# A minibinder for a NifB/NifX family protein from Veillonella montpellierensis

The target, a NifB/NifX family molybdenum-iron cluster-binding protein, had this sequence: MKIAVTYENGQIFQHFGKSKQWKVYEVENGRSTTSCVLDVEAEGHTARVQFLMDHHIDTVVCGGIGGPALAALKAANITVYPGHTGDADAVVEQVITGAIVADENYTPHTCHHGKN

The starting design was an 83-residue minibinder: SGEIKITLELTVPAYTEEREIKRRILEFLRRMARHAGPEQRRVLEEMIRRLENGSLDDFDIRRERDGDYQKLRMEMRGERRRQ

The predicted pose of the binder on its target:
Amino acid sequence: MKIAVTYENGQIFQHFGKSKQWKVYEVENGRSTTSCVLDVEAEGHTARVQFLMDHHIDTVVCGGIGGPALAALKAANITVYPGHTGDADAVVEQVITGAIVADENYTPHTCHHGKN
Amino acid sequence: SGEIKITLELTVPAYTEEREIKRRILEFLRRMARHAGPEQRRVLEEMIRRLENGSLDDFDIRRERDGDYQKLRMEMRGERRRQ
Repeated sequence: MKIAVTYENGQIFQHFGKSKQWKVYEVENGRSTTSCVLDVEAEGHTARVQFLMDHHIDTVVCGGIGGPALAALKAANITVYPGHTGDADAVVEQVITGAIVADENYTPHTCHHGKN
Repeated sequence: SGEIKITLELTVPAYTEEREIKRRILEFLRRMARHAGPEQRRVLEEMIRRLENGSLDDFDIRRERDGDYQKLRMEMRGERRRQ
């Protein structure tokens, strides 16, 4: 299982389209064995989704996310846990243990690539 | 222009041999470099070369023991070049 988080300074970043970093977790036998923080290299939800597909990410944890981005992740068969805040490692542990709560009524934002 | 920083964290059984830790780090770096953009790829490839030609002792690695596991954290840095 591979999990990506929109990331800043230990925390889940609140805008999917604006995050500057990913934290990627590789999970084996119910434990995160490897994790890496790296820069987001390309703008746009299409490029962000392509990164996730290229690295075989099956799960995303994020804060706020726009409708087009959420739809693209779902079309790629990537599980999304939007609307989370706080310590990235702690929320990822909830994913690993199955304790995380999916918000099936989450309302996506209309935000795009740094536009106001 | 800014700094490229890549942070790697590895969690392995506490008594894992150094050659196995090195092998796992190299495998991970190679996977990441395969899909990285030019600037991050350059940083990853330099790290790969350094590890292939040296040891983990050449790097600023933080280590901590957590019961039956140890956690290693390392940072890789480079400068962005604008095109």

Nothing here was measured; the structures and the effects on binding are all computed predictions.

The site centred on an exposed strand of the target. The binder's first strand lay alongside it, with binder T7, E9 and T11 making backbone hydrogen bonds to target V37, S35 and T33. The binder's first helix crossed the neighbouring surface, from target E26 over C36 and L38 to the helical residues D54 and H55. The following loop and the start of the binder's second helix met target D39 and E41.

Each step was built on the best design so far, the incumbent, and compared with it. Changes always refer to binder residues.

## The paired strand and its flanks

Step 1 was T7L+H35A+R80K. Binder T7 paired with target V37, H35 at the end of the first helix rested on target D54 and H55 and hydrogen-bonded to the D54 backbone, and R80 formed a salt bridge with target D39. The combination was predicted to leave binding about unchanged, so the starting design stayed. Leucine kept the backbone pairing and added side-chain contact with V37, alanine stayed against D54 and H55 without the hydrogen bond, and lysine lost the bridge. Either these differences mattered little or they cancelled.

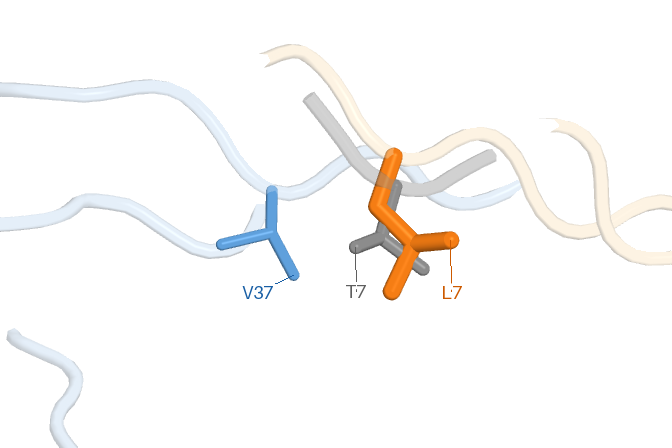
T7L beside target V37, with the old side chain in gray, the new one in orange and target residues in blue. In every panel, a dashed line is a polar contact in that particular model; the text goes by what most predictions agree on, which may be fewer bonds.

Step 2 was R24I, in the first helix, where the arginine only grazed target E28, T33 and T34. The calculation suggested much poorer binding. Isoleucine just reached T34, and binder Q40 lost its hydrogen bond to target E41. Such faint local contacts hardly explain the drop, though a positive charge near E28 may have helped.

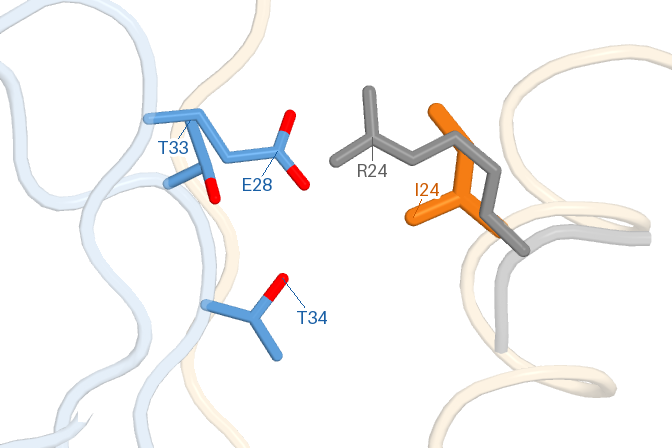
R24I with target E28, T33 and T34.

Step 3 was E3M+G37F+Q40L. Binder E3, in the first strand, had no lasting contact. The backbone of G37, in the loop between the helices, hydrogen-bonded to target E41, while Q40 lay against target D39 and E41 and hydrogen-bonded to both. The variant behaved as a weaker binder in the model. Methionine brushed D39, phenylalanine settled against target E41, A42 and F51, and leucine met target L38, retaining a backbone bond to E41. The added nonpolar contact perhaps failed to repay the lost hydrogen bonds, but no single change can be blamed.

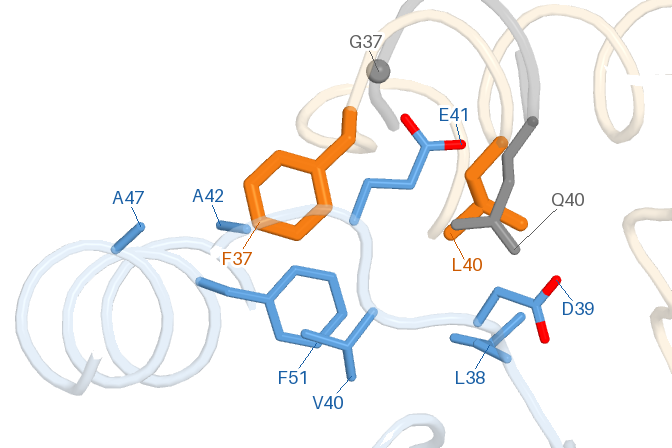
Q40L and G37F with target L38, D39, E41, A42 and F51.

## The first helix and the strand beside it

Step 4 was T11R+M32Q+R80N. Binder T11 paired with target T33, M32 in the first helix lay on target L38 and H55, and R80 bridged to target D39. The predicted hold on the target became far looser, and the variant could not be placed reliably. With no contacts to read, putting a polar amide against L38 was only one plausible cause.

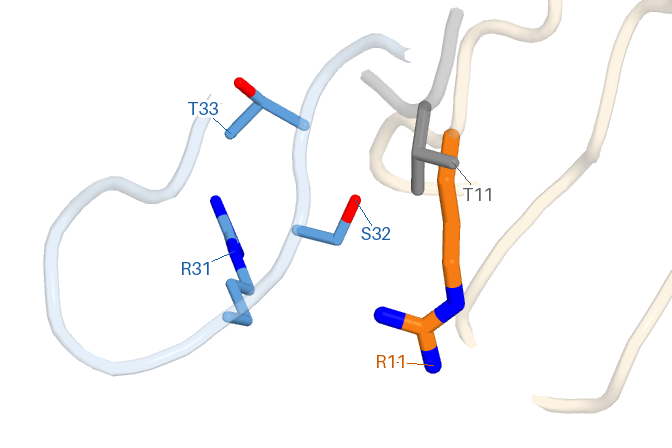
T11R near target R31, S32 and T33.

Step 5 changed that methionine alone, as M32A, shortening the side chain that covered target L38 and H55. The prediction made this binder far inferior to the incumbent. Alanine no longer reached L38 and scarcely met H55, although binder L8 picked up contact with target C36. Position 32 apparently needed enough nonpolar bulk to cover the target's leucine.

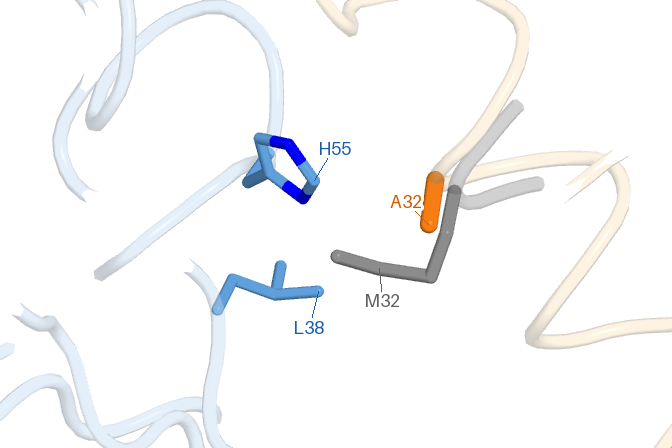
M32A with target L38 and H55.

Step 6 was E9R+R24A+Y69R. Binder E9 paired with target S35 and sat near the like-charged target D89, R24 skimmed target E28, T33 and T34, and Y69 in the third strand leaned on target R31. Set against the incumbent, the variant was computed to be much worse, with no dependable binding geometry. Reversing the charge near D89 looked reasonable, but it came with the loss of binder R24 and a new arginine beside the target's own, so the effects could not be separated.

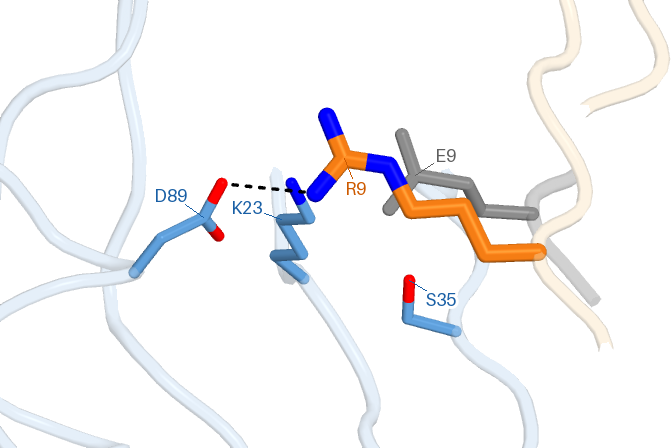
E9R with target K23, S35 and D89.

Step 7 was L8R+R31K+G37A. Binder L8, in the paired strand, lightly touched target T34, S35 and C36. Binder R31, in the first helix, formed a salt bridge with target E26 close to target K2, and G37 bonded to target E41. Binding was predicted to weaken greatly, and the position of the binder became uncertain. A charge in place of a strand leucine, a shorter partner for E26 or a methyl group in the loop could each have contributed.

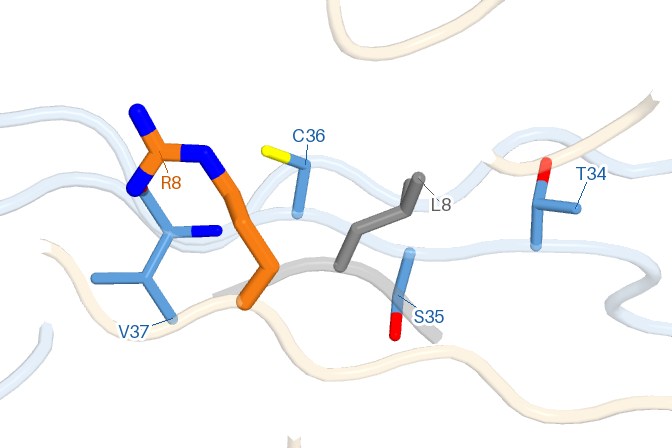
L8R with target T34, S35, C36 and V37.

Step 8 was E3A, at the strand position that made no persistent contact with the target. The modelling pointed to poorer binding. Alanine made no lasting contact either, and the only addition was binder I6 against target L38. The contacts did not explain this result.

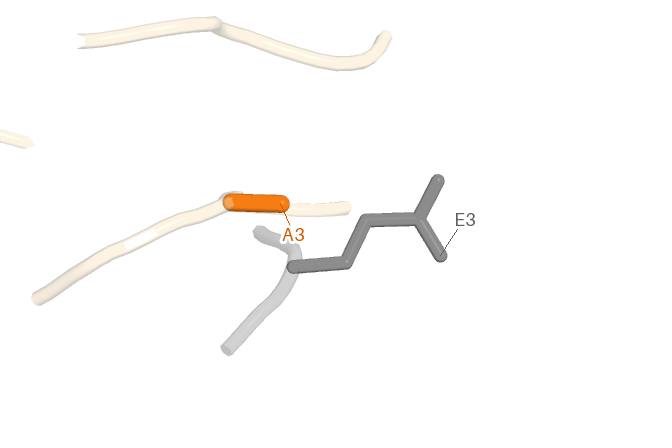
E3A, with no target residue close enough to be drawn.

## Around the turn between the helices

Step 9 was G37D, replacing the loop glycine whose backbone bonded to target E41. The variant was modelled as a severely compromised binder. Aspartate did not engage the target, and binder Q40 lost both its hydrogen bond and its packing with E41. Repulsion between the carboxylates was a likely factor. Since the variants carrying phenylalanine or alanine here had also fared badly, albeit with other changes, the turn may have needed glycine itself.

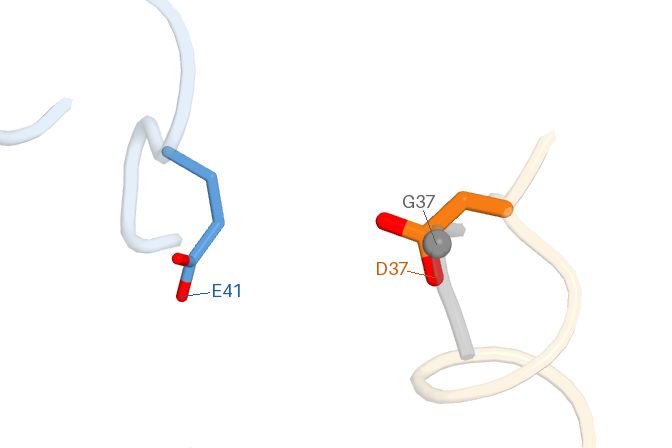
G37D beside target E41.

Step 10 was R31Y, at the binder arginine that bridged to target E26 while lying near target K2. The computed grip was much looser than the incumbent's. Tyrosine lay against target K2 and H56, removing the clash of like charges but giving up the salt bridge, and binder Q40 lost some of its contacts with target D39 and E41. The link that arginine made to E26 was probably worth more than the repulsion cost.

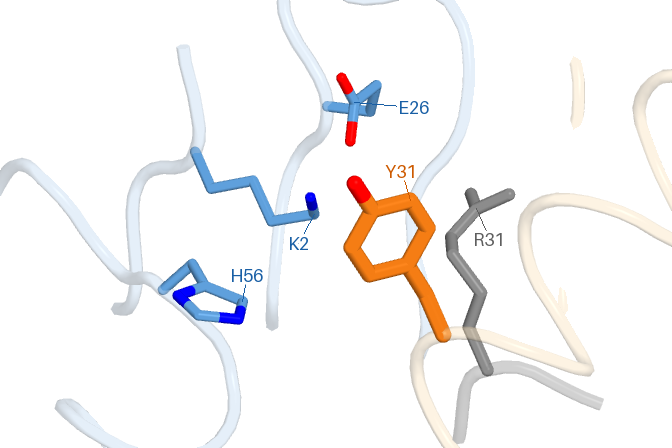
R31Y with target K2, E26 and H56.

Step 11 was A36H, in the loop, where the alanine made only glancing contact with target E41. In predicted binding, the variant was inferior to the incumbent. Histidine reached target L38, E41 and F51, so extra contact did not bring a better design. The ring may have crowded the turn or buried polar atoms against a largely nonpolar patch.

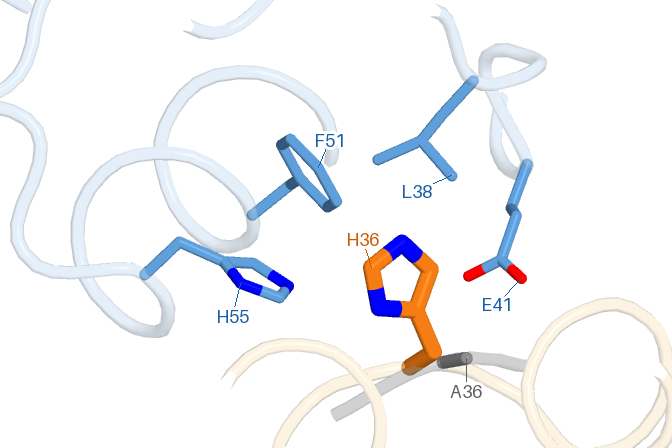
A36H with target L38, E41, F51 and H55.

Step 12 was Q40N, near the start of the second helix. The glutamine had rested on target D39 and E41, hydrogen-bonding to the D39 backbone and to E41. Compared with the incumbent, the variant was computed to bind better, and it took over. Asparagine kept those hydrogen bonds, added a backbone bond to E41 and touched target L38. The backbone of binder E39 now bonded to E41 too, and binder I4 met target D39. Being a methylene shorter, the amide probably let the helix sit closer while keeping the polar bonds that leucine could not make.

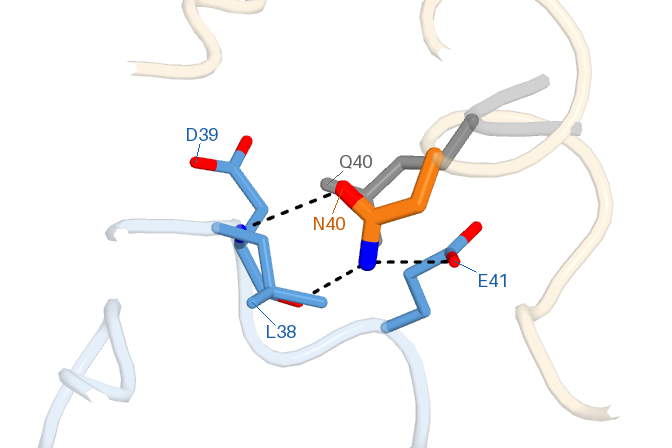
Q40N with target L38, D39 and E41.

Step 13 added M32I+H35D+E39A to the N40 design. Binder M32 covered target L38 and H55, H35 lay on target D54 and H55, and E39 in the second helix bonded through its backbone to target E41. The trio was predicted to strengthen binding and became the incumbent.

Isoleucine covered target C36 and L38, aspartate stayed against H55, and alanine kept its backbone bond while nestling against E41. Binder T7, F28 and N40 gained contact with target V37, S35 and D39, respectively, whereas binder L10 and Y69 eased away from target T34 and R31. Keeping nonpolar bulk at 32 and removing a negative charge beside E41 both made chemical sense, but the credit belonged to the set.

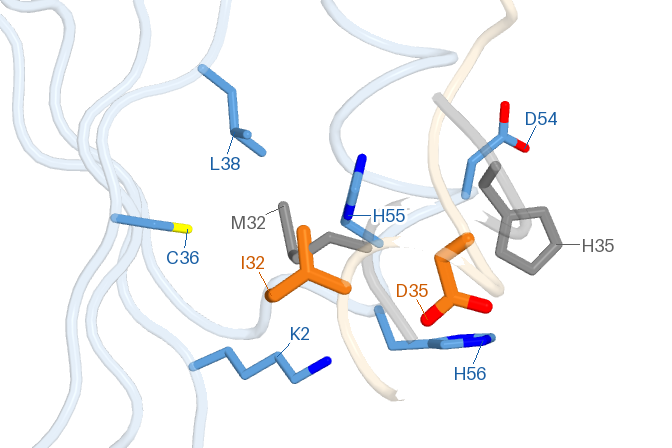
H35D and M32I with target K2, C36, L38, D54, H55 and H56.

## The third strand and the end of the first helix

Step 14 was Y69Q, at a third-strand tyrosine that by then only brushed target R31. The calculation suggested essentially unchanged binding, and the incumbent stayed. Glutamine brushed the same arginine, so the ring appeared dispensable in this design. The model also showed a salt bridge between binder D35 and target K2.

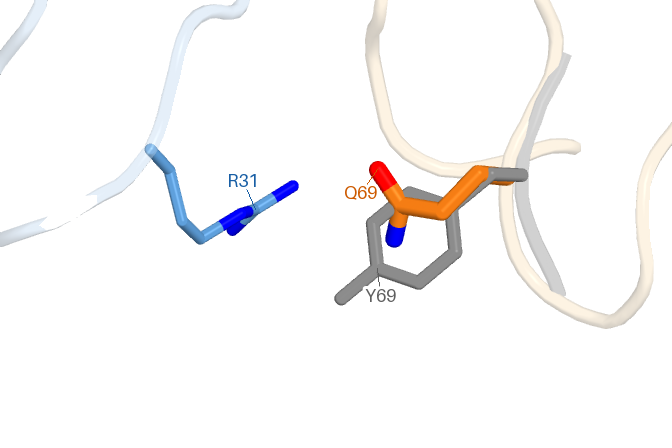
Y69Q beside target R31.

Step 15 was D35L, replacing the aspartate that lay against target H55. The variant behaved as a poorer binder in the prediction. Leucine still met H55, but binder T11 lost its packing with target T33, and binder I32 with target C36. This rim, near target K2 and H56, may have suited a small or polar residue better than a bulky hydrocarbon, which would also fit the earlier tolerance of histidine and, in combination, alanine.

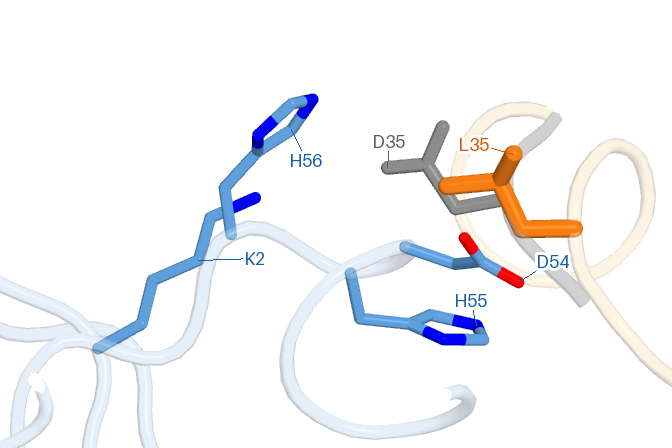
D35L with target K2, D54, H55 and H56.

Step 16 was A36I, at the loop alanine, which now just grazed target H55. The modelled hold loosened sharply. Isoleucine pressed against target L38, F51 and H55, and the binder D35 backbone gained a bond to H55, but binder T11, F28 and I32 lost packing with target T33, S35 and C36. Both a polar ring and a branched hydrocarbon had now lost ground here, suggesting that size was the problem. Filling this spot may have levered the binder off the strand.

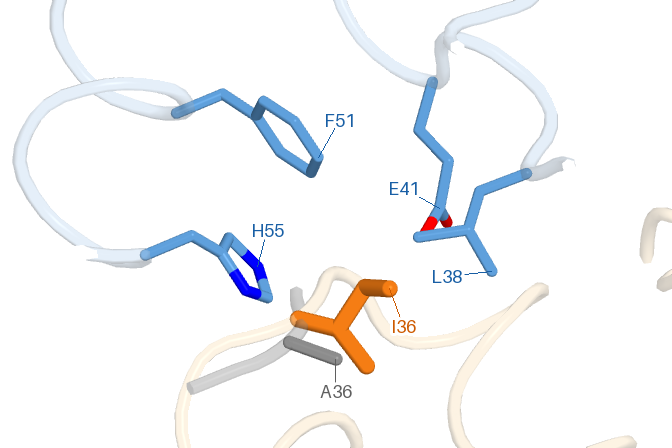
A36I with target L38, E41, F51 and H55.

## The binder's sheet and its adjoining loop

Step 17 was K71G, at a third-strand lysine that formed a salt bridge with target D89 in the incumbent. Predicted binding was on par with the incumbent's, and the lysine was kept. Glycine made no lasting contact. The bridge apparently contributed little, as is common for ion pairs open to water.

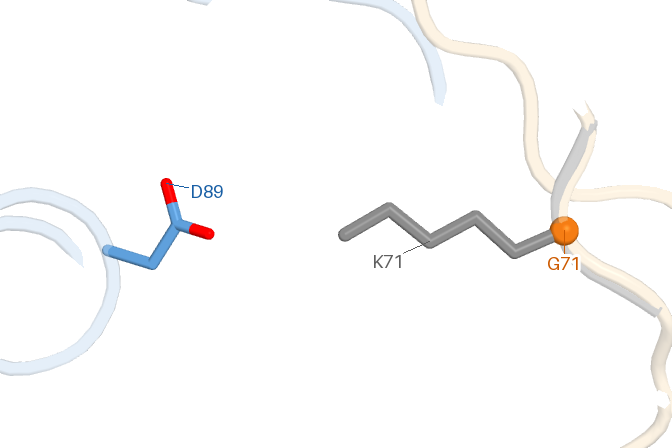
K71G with target D89.

Step 18 was D68E, at a loop residue that did not engage the target. The two designs came out about equivalent in the computation, so the change was not adopted. Glutamate also stayed clear of the target, and little would be expected from lengthening a side chain there while keeping its charge.

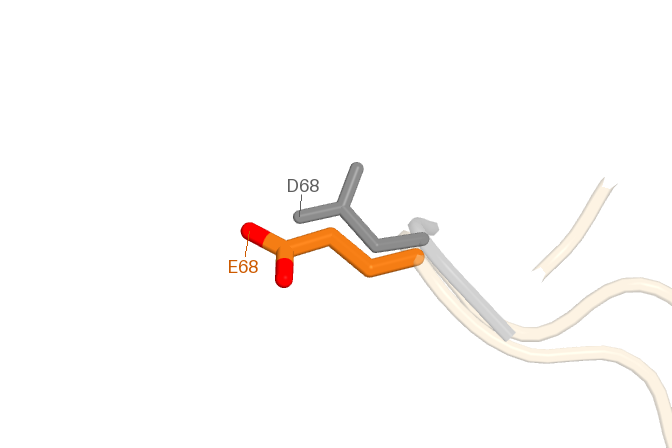
D68E, with no target residue near enough to be shown.

Step 19 was T7I. The threonine paired through its backbone with target V37 and by now also lay against it. Binding was predicted to stay about the same, and threonine remained. Isoleucine reproduced both interactions, although binder I32 lost touch with target C36. With leucine also tolerated in the first step, this position seemed to depend mainly on its backbone.

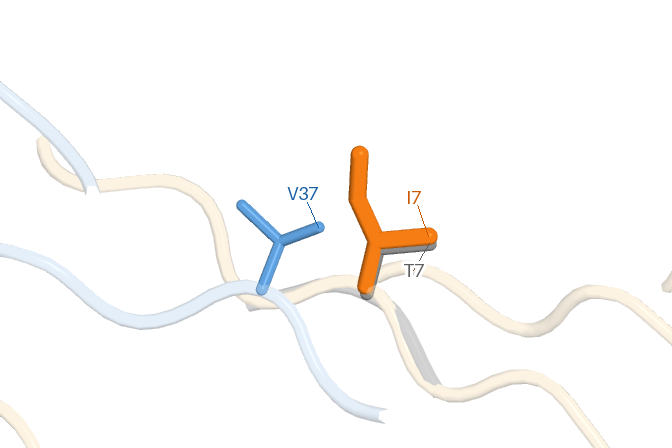
T7I beside target V37.

## What the target wants

The best design carried M32I+H35D+E39A+Q40N. It was predicted to bind far better than the start, and its interface was modelled with confidence. Its sequence was: SGEIKITLELTVPAYTEEREIKRRILEFLRRIARDAGPANRRVLEEMIRRLENGSLDDFDIRRERDGDYQKLRMEMRGERRRQ

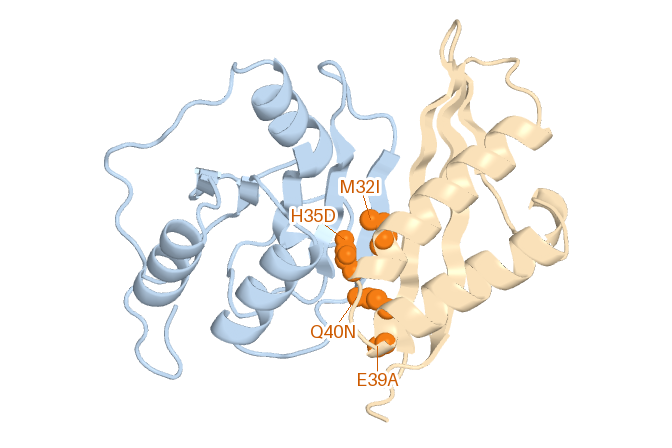
The whole final complex, with the target in pale blue, the binder in pale orange and the side chains that differ from the start as orange spheres.

The predictions favored a binder that extended the target's sheet, pairing binder positions 7, 9 and 11 with target V37, S35 and T33. Beside that seam, they favored a substantial nonpolar side chain at binder 32 to cover target L38, with isoleucine in the best design. Binder F28 lay over target E26 and T34 to C36 but was never varied. Arginine was preferred at binder 31, opposite target E26, and at 24, for less clear reasons.

Around target D39 and E41, the predictions favored a compact turn rich in hydrogen bonds: alanine at binder 36, glycine at 37 and asparagine at 40. Alanine at 39 was supported only as part of a set, while aspartate beat leucine at 35. Binder positions 68, 69 and 71, and the side chain at 7, tolerated the single changes tried.

The changes to avoid, by these predictions, were shrinking binder 32 to alanine, enlarging 36, placing an acid at 37 beside target E41, trading away either helix arginine and, for reasons the contacts did not reveal, replacing binder E3.